# An antibody Fv against a ParB/Sulfiredoxin domain protein

The site on this ParB/Sulfiredoxin domain-containing protein from Hyphomicrobiales posed a problem of mixed chemistry. Its loops and helices placed acidic and basic side chains beside nonpolar ones, so a binder had to cover greasy surface without burying unpaired charges. Nothing was tested at the bench: all structures and effects on binding were computed.

Target sequence: MPYCLLPPTDLIPTEEVDARHVLELEDQIARAEYWKVPITAHKDALFIMDGHHRLAVAKRLQLKALPVVLLDYESVRVEAWRLGETITPEAIFAMARSGRKFPAKTTRHFFAAPLPECAIPLNDLRRATPP

Starting Fv, numbered sequentially along each chain: VH: QVQLVQSGAEVKKPGASVKVSCKAFGYTFTDAVIHWVRQAPGQGLEWVGWIIVGQGRTRYAQKFQGRVTMTRDTSISTAYMELSRLRSDDTAVYYCARAPFEKMKIFDSWGQGTMVTVSS VL: DIQMTQSPSSVSASVGDRVTIACQASQYISNYLNWYQQRPGKAPQLLIYKASTLQSGVPSRFSGSGSGTDFTLTINSLQPEDFATYYCQQSNSIPLTFGGGTKLEIK

Folding the sequences together gives this model.
């Protein structure tokens, strides 16, 4: 499945992030100097399925663009991270619509196919003019 | 039924600002995206930008970046578009249009339009 | 930005005719294409989304087809109320862009 480039500001987070995790991930990405894993988002509503910490890193690095795979929920299975909790697509849509966020590590998404790898130099993402 | 009612026509001089309102009826205002689209006389449609009403987040077409501000007041179900430093080529009908959040790039309802005339 | 090119820019036709309007995107947009009708002096109205799905309340004489870069709106058996301007719009990416329009006039 192909990815496209979108500005970080187009994406709608639905989960809080762990600040320590963001800093660790930022360091890893900056040292690698490449962006390797695209973010997944809903194709119409642009809420994030996977990649909340990566979005936070992109904002901290002031990137103009990110690689994003756009999917609908017909091709995605959703579960709760925590044992005993229930998470439905309807709950995730409601959170995205309202601008509220779940606590970190609340939702899990399982995709029908492996996500593409990308090896985009960070400088290209700093200088991009996404559509 | 879904209805968007816009403020009345405006006549402005170059350099001024205009603020157009769009009041929503018949749906939960915060569940949708409001787009603004303009149409110069005798011309086609041009996307100006959007506001995701529930979050208040905006995106603007590049040519309007720095001159346009889109806001909303959820207590009165009203969206606003303000365009500053007006020029004669800003003369157009300005439409607000609704997109359901789950289909946020598909305009399923439109306001009646607001004519903005910029002349010296 | 994705440029949308419509053809023809105008067409004259009679009630009962079949009319076909073409829309071409400057890059691949899958099926993310919508069609709008604008009657004189009125706001646009959604006819078709995702290339081929009719909006609720739209008569079945309207149909859409295509994917990738080439799209077609077809109106079977024109009615008097169908004389209007038609716009395609890509819903693939921001900025959202429209075709230049096709004015359908009575012959």
């Amino acid at each position: 499945m192909p990815y496209c480039l979108l500005p970080p500001t187009d994406l709608i987070p639905t989960e809080e992030v762990d600040a320590r995790h963001v800093l660790e991930l930022e360091d890893q990405i900056a040292r690698a100097e490449y962006w390797k894993v695209p973010i997944t988002a809903h194709k119409d509503a642009l809420f994030i399925m996977d990649g909340h910490h990566r979005l936070a890193v992109a904002k901290r690095l002031q990137l103009k663009a990110l690689p994003v795979v756009l999917l609908d929920y017909e091709s995605v299975r959703v579960e709760a991270w925590r044992l005993g909790e229930t998470i439905t697509p309807e709950a995730i849509f409601a959170m995205a619509r309202s601008g509220r966020k779940f606590p970190a590590k609340t939702t899990r998404h399982f995709f029908a196919a492996p996500l593409p790898e990308c090896a985009i130099p960070l400088n290209d993402l700093r200088r991009a003019t996404p559509p | 039924q879904v209805q968007l009612v816009q403020s009345g026509a405006e006549v402005k001089k170059p350099g001024a600002s205009v603020k157009v309102s769009c009041k929503a009826f018949g749906y939960t205002f915060t569940d949708a995206v409001i787009h603004w689209v303009r149409q110069a006389p005798g011309q086609g449609l041009e996307w100006v930008g959007w506001i995701i009403v529930g979050q208040g987040r905006t995106r603007y077409a590049q040519k309007f970046q720095g001159r346009v501000t889109m806001t909303r007041d959820t207590s009165i179900s009203t969206a606003y578009m303000e365009l500053s430093r007006l020029r004669s080529d800003d003369t157009a009908v300005y439409y607000c249009a609704r997109a359901p959040f789950e289909k946020m790039k598909i305009f399923d309802s439109w306001g009646q339009g607001t004519m903005v005339t910029v002349s010296s | 930005d994705i440029q949308m090119t419509q053809s023809p820019s105008s067409v004259s036709a009679s009630v009962g005719d079949r009319v076909t309007i073409a829309c071409q995107a400057s890059q691949y947009i899958s099926n993310y294409l919508n069609w709008y009708q604008q009657r004189p002096g009125k706001a646009p109205q959604l006819l078709i989304y995702k290339a081929s799905t009719l909006q609720s309340g739209v008569p079945s004489r309207f149909s859409g087809s295509g994917s990738g870069t080439d799209f077609t709106l077809t109106i079977n058996s024109l009615q008097p109320e169908d004389f209007a301007t038609y716009y395609c719009q890509q819903s693939n990416s921001i900025p959202l862009t429209f075709g230049g329009g096709t004015k359908l006039e009575i012959k």

Each step made substitutions in the template, the best design up to that point.

## VH 101 and CDR-H2

Step 1 made VH R57F+F101V. Arg57 had hydrogen-bonded to the backbone of target Thr9 and Leu11, while Phe101 lay against target Ile12, Ala45, Ala96 and Arg97. With these substitutions, engagement was predicted to be greatly impaired. No reliable pose emerged, and either the loss of hydrogen-bond donors or the smaller side chain at 101 could have been responsible.

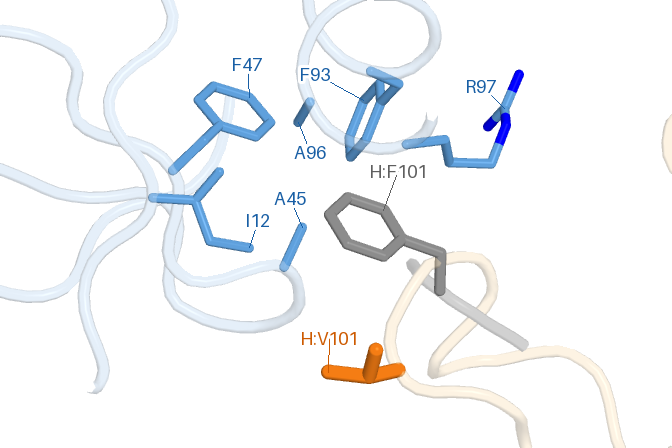
VH F101V among target Ile12, Ala45, Phe93 and Arg97, with the old side chain gray, the new one orange and the target blue. Here and below, any dashes link polar atoms that lie close in one sampled model; only those that persist from model to model count as bonds in the text.

Step 2 tried VH G54K+F101I, replacing the same ring and a glycine that grazed target Arg97 and Ser98. So edited, the Fv was expected to bind far less strongly. Its placement was uncertain; isoleucine perhaps could not cover the ring's footprint, or lysine was repelled by the target arginine.

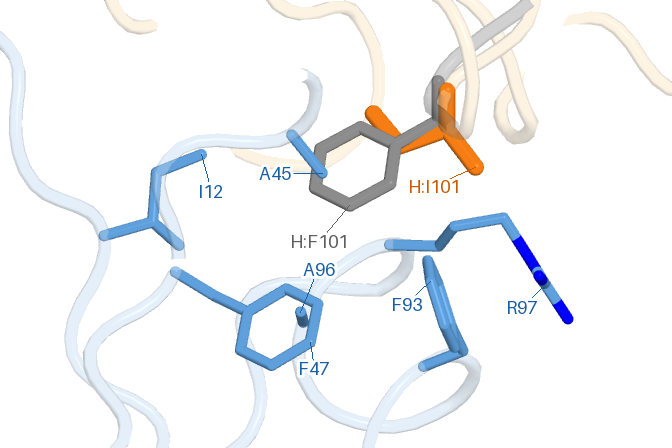
VH F101I, overlaid on the template's pose, near target Ile12, Ala45 and Phe93.

## Around the target's Lys43–Leu46 loop

Step 3 combined VH M104P + VL Y32D. The methionine had rested on target Asp44, Ala45 and Leu46, and the tyrosine on target Lys43. Versus the template, the variant was predicted to be about equally good, and it was not kept. Proline touched only Asp44, the new aspartate formed a salt bridge with Lys43, and VH Phe101 reached target Phe93. VL Lys50 lost its salt bridge to Asp44, so gains and losses may have cancelled.

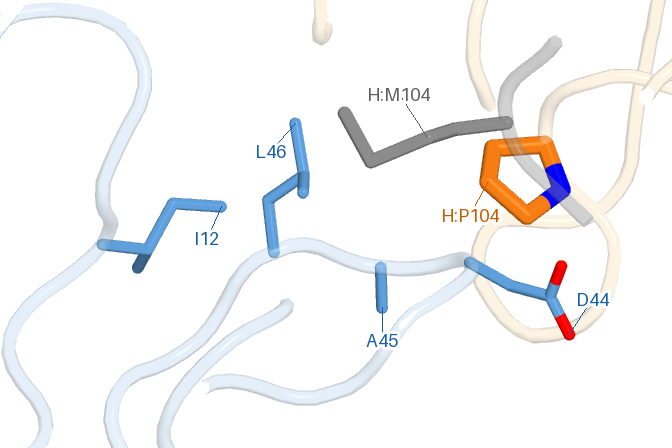
VH M104P beside target Asp44, Ala45 and Leu46.

Step 4 made VH T30A+M104R, changing that methionine and a threonine at the edge of target Arg97. In this variant, the computed hold was much weaker. No dependable contacts could be read, but placing a long, charged side chain against partly nonpolar surface was a plausible cost.

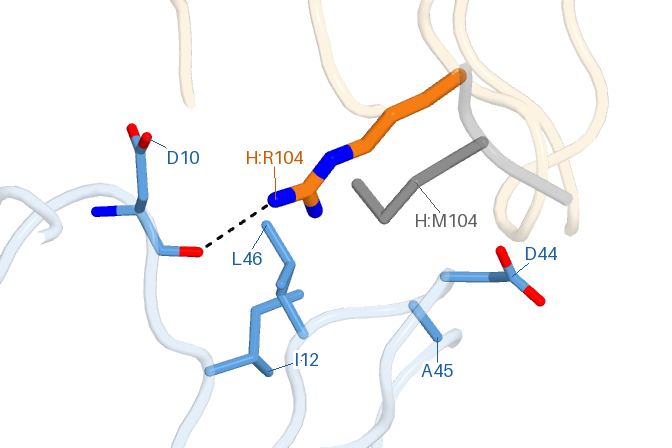
VH M104R near target Asp44, Ala45 and Leu46.

## The VH loops around target Arg97

Step 5 introduced VH G54W+R57H, at the glycine near target Arg97 and Ser98 and the arginine bonded to the target backbone. Carrying both, the Fv was modelled as a far weaker binder, with no settled pose. Tryptophan may have lacked room, and histidine was probably too short to reproduce arginine's bonds.

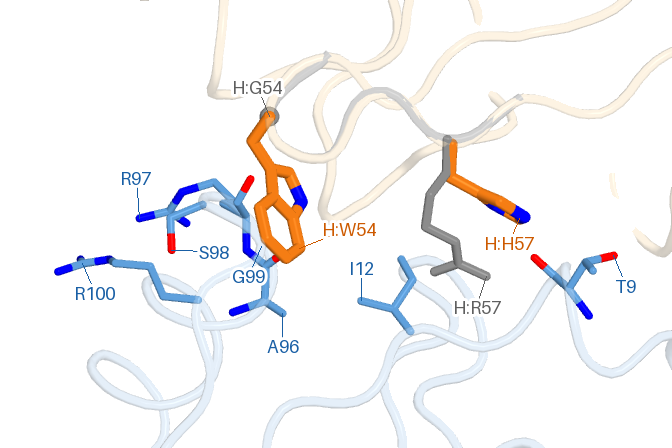
VH G54W+R57H, overlaid on the template's pose, with target Thr9, Ile12, Arg97 and Ser98.

Step 6 made VH D31E+K105Y. Asp31 had formed a salt bridge with target Arg97, and Lys105 had brushed target Leu46. Engagement was predicted to suffer. The geometry was unresolved, leaving the cause open, although conserving an acid's charge need not conserve its fit.

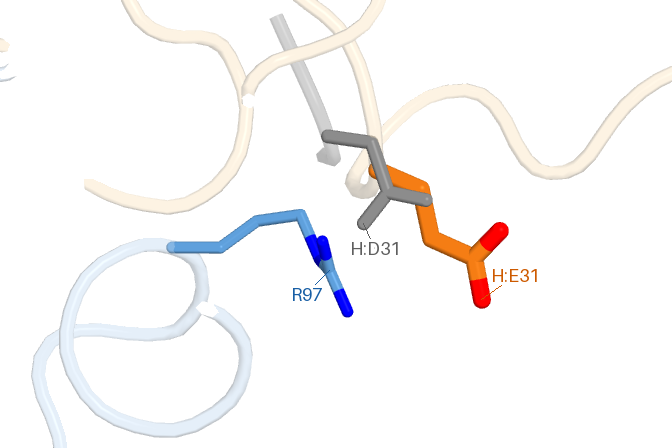
VH D31E beside target Arg97.

## The VL edge

Step 7 paired VL Y32D+I94V. Tyr32 had leaned on target Lys43, while Ile94 only skimmed target Asp10 and Pro131. The edited Fv was expected to bind about as strongly, and the template stayed. Asp32 paired with Lys43 but also sat near target Asp44, where repulsion may have offset the attraction. Val94 kept a faint contact with Pro131.

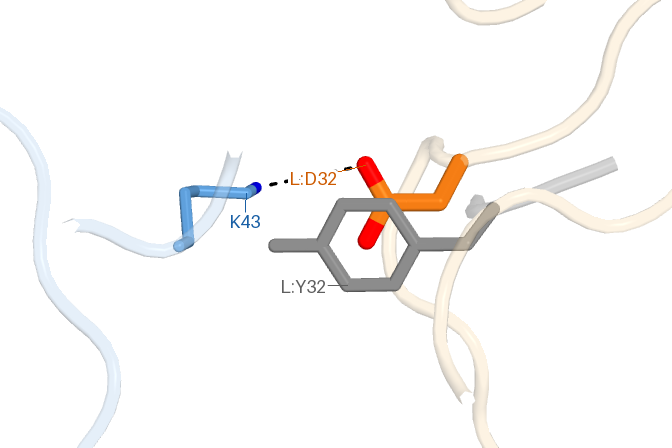
VL Y32D beside target Lys43.

Step 8 joined VH M104V + VL P95L, replacing the methionine on the target's Asp44–Leu46 stretch and a proline just within reach of target Pro131. Against the template, this was predicted to be the weaker binder. Leu95 settled against Pro131, VL Ile94 met target Leu6, and VH Lys105 bonded to the backbone of target Lys43. However, Val104 touched only Asp44, and VL Lys50 lost its salt bridge. The added contacts apparently did not repay the losses.

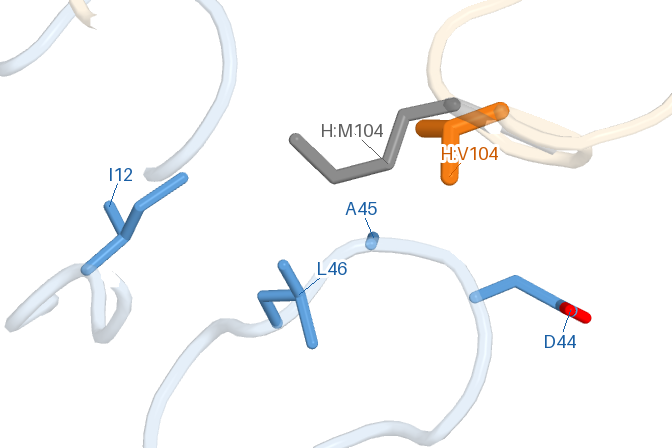
VH M104V near target Asp44, Ala45 and Leu46.

## CDR-H2 and CDR-H3 between target Ala45 and Ala96

Step 9 made VH G54Y+F101H, at the glycine bordering target Ser98 and the ring lying between target Ala45 and Ala96. The modelled hold was weaker, and the complex could not be placed reliably. Crowding at 54 or a smaller, more polar ring at 101 could each account for this.

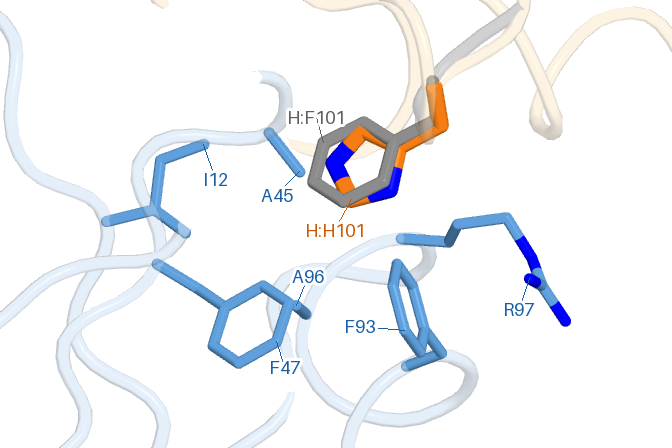
VH F101H, overlaid on the template's pose, among target Ala45, Phe93 and Ala96.

Step 10 made VH Q55N+M104P. Gln55 had touched target Ile12 and Gly99 and hydrogen-bonded to the Ala96 backbone; Met104 had covered target Asp44 through Leu46. Carrying this pair, the Fv was predicted to be a far stronger binder, and it became the template.

Asn55 kept the Ala96 bond and added a main-chain hydrogen bond with the backbone of target Arg97. As in step 3, Pro104 touched Asp44, VH Phe101 gained target Phe93, and VL Lys50 lost its bridge. The shorter amide may have drawn CDR-H2 closer while proline stiffened CDR-H3. Proline's earlier neutral showing hinted at a role for Asn55, but neither substitution was tried alone.

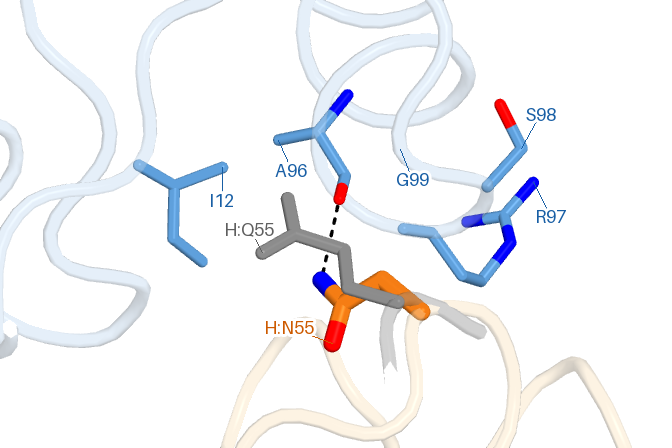
VH Q55N with target Ile12, Ala96, Arg97 and Gly99.

Step 11 tried VH P104L+K105R. Pro104 had contacted target Asp44, and Lys105 now lay near the like-charged target Lys43. With these changes, engagement was predicted to be impaired. Leucine reached both Asp44 and Ala45, and VH Trp50 met target Leu46, but Arg105 remained near Lys43 and VH Glu102 lost the salt bridge it made to target Arg97 in the template. Removing proline may have shifted the loop.

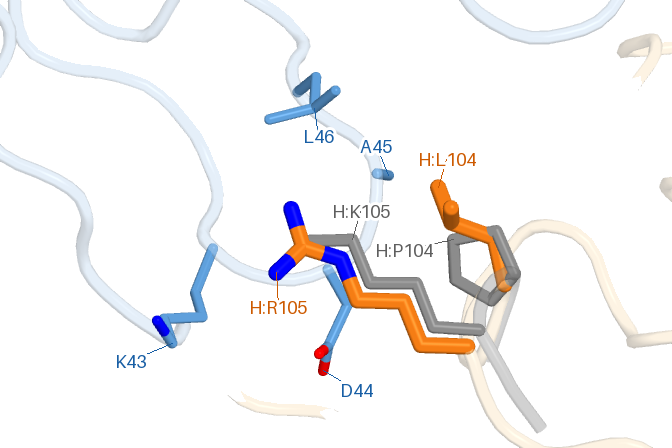
VH P104L+K105R along target Lys43, Asp44, Ala45 and Leu46.

Step 12 combined VH F101Y + VL Y32D. Phe101 had contacted target Ile12, Ala45, Phe93, Ala96 and Arg97, and Tyr32 target Lys43. So edited, the Fv was expected to bind more strongly, and both substitutions were carried forward.

Tyr101 gave up Ile12 but kept the other contacts and hydrogen-bonded to the Ala45 backbone. Asp32 formed a salt bridge with Lys43, as did VH Lys105 with target Asp44. Meanwhile VL Asn92 lost its hydrogen bonds to Lys43, and VL Lys50 came near that like charge. Since Y32D had appeared in two neutral variants, the new hydroxyl was a likely contributor, though its effect was not isolated.

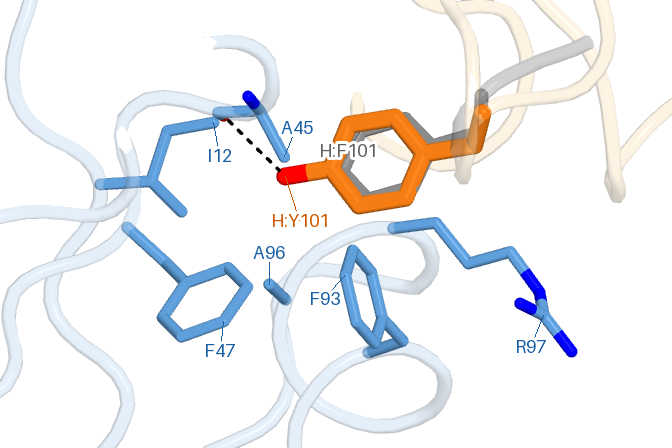
VH F101Y among target Ala45, Phe93, Ala96 and Arg97.

## The Arg97 and Asp44 flanks of the site

Step 13 made VH N55Q+P104Y. Asn55 had bonded to the backbone of target Ala96 and Arg97, and Pro104 had sat against target Asp44. Versus the template, the variant was computed to be much the weaker binder, and its pose was unreliable. The longer amide and bulky ring may have undone the close fit of both loops.

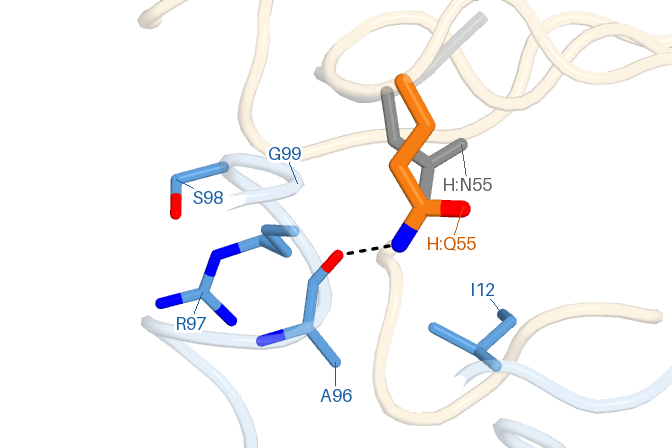
VH N55Q near target Ala96, Arg97 and Gly99.

Step 14 made VH D31T+G54Y, replacing an acid paired with target Arg97 and the glycine lightly touching it. The predicted hold was far weaker. No trustworthy structure resulted, but threonine could not supply the charge, and tyrosine may have been too large.

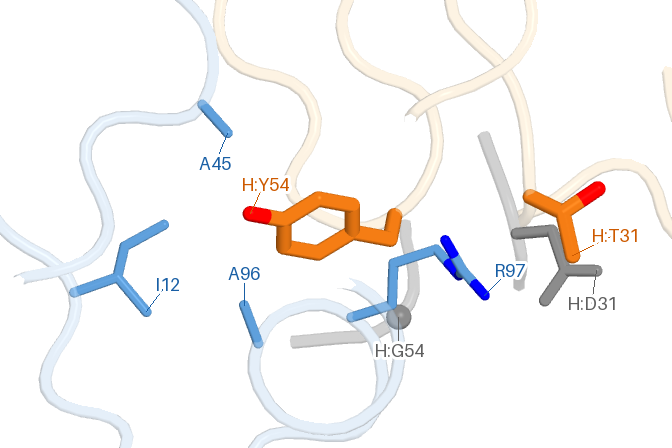
VH D31T+G54Y with target Ile12, Ala96 and Arg97.

Step 15 tried VH Y101F+P104K, removing the tyrosine bonded to target Ala45 and the proline against target Asp44. Carrying these, the Fv was modelled as a much weaker binder. Phe101 regained target Ile12 but lost the hydrogen bond. Lys104 bonded to the Asp44 and Ala45 backbone, while VH Lys105 lost its bridge to Asp44. The new bonds seemingly could not make up for these losses and a more flexible loop.

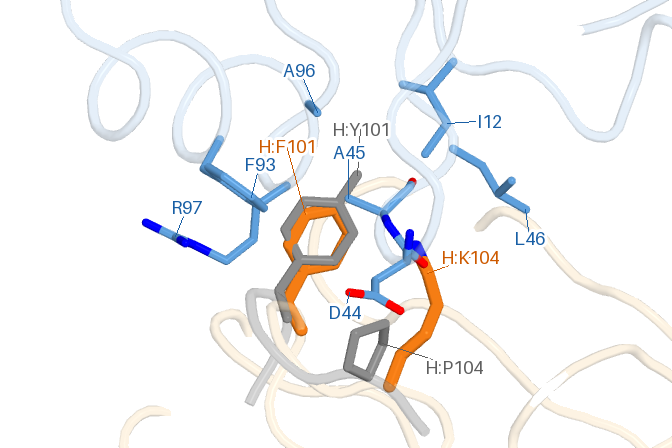
VH Y101F+P104K near target Ile12, Asp44, Ala45 and Phe93.

Step 16 joined VH E102Q + VL D32W. Glu102 had touched target Phe93 and paired with Arg97, and Asp32 had paired with target Lys43. Engagement was predicted to be severely impaired. The binding geometry was uncertain, but removing both acidic partners was a reasonable explanation.

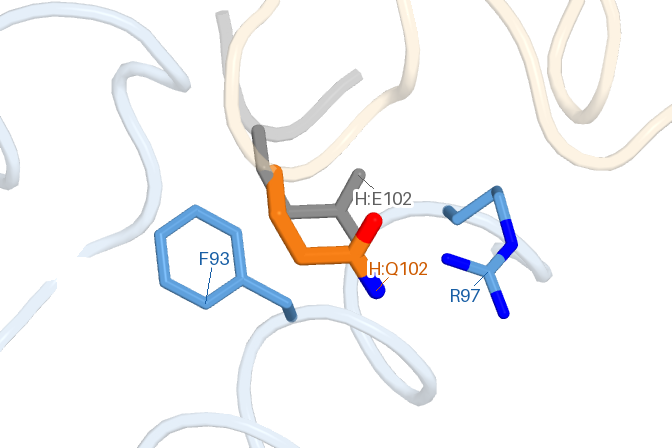
VH E102Q beside target Phe93 and Arg97.

## The whole interface

The best design was the template from step 12, carrying VH Q55N+F101Y+M104P and VL Y32D. It was predicted to bind far better than the starting Fv, with a confidently modelled interface.

Final sequence: VH: QVQLVQSGAEVKKPGASVKVSCKAFGYTFTDAVIHWVRQAPGQGLEWVGWIIVGNGRTRYAQKFQGRVTMTRDTSISTAYMELSRLRSDDTAVYYCARAPYEKPKIFDSWGQGTMVTVSS VL: DIQMTQSPSSVSASVGDRVTIACQASQYISNDLNWYQQRPGKAPQLLIYKASTLQSGVPSRFSGSGSGTDFTLTINSLQPEDFATYYCQQSNSIPLTFGGGTKLEIK

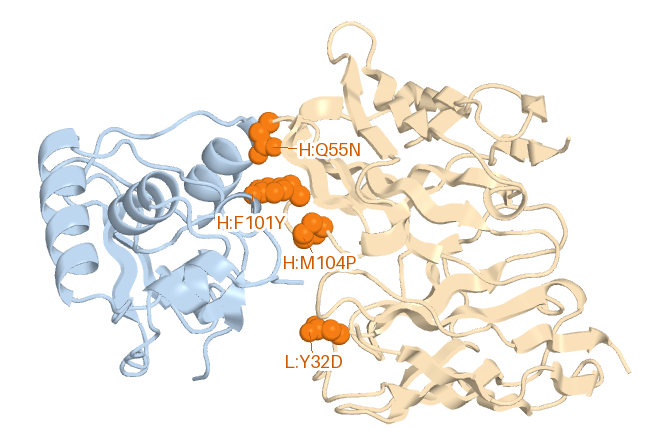
The final complex, with the target pale blue, the Fv pale orange and the substituted side chains as orange spheres.

The predictions favored a six-membered aromatic ring at VH 101, ideally a tyrosine able to reach the backbone of target Ala45, together with a short amide at VH 55 and proline at VH 104. They also favored keeping VH Arg57 on the backbone of target Thr9 and Leu11. Complementary charges surrounded these contacts: VH Asp31 and Glu102 for target Arg97, VL Asp32 for target Lys43, VH Lys105 for target Asp44, and the never-varied VH Arg59 for target Asp10.

Because substitutions always came in pairs, each preference remained an inference. With that limit, the predictions argued against bulky replacements for VH Gly54, aliphatic residues or histidine at VH 101, basic or aromatic residues at VH 104, and removal of the acids facing target Arg97 and Lys43.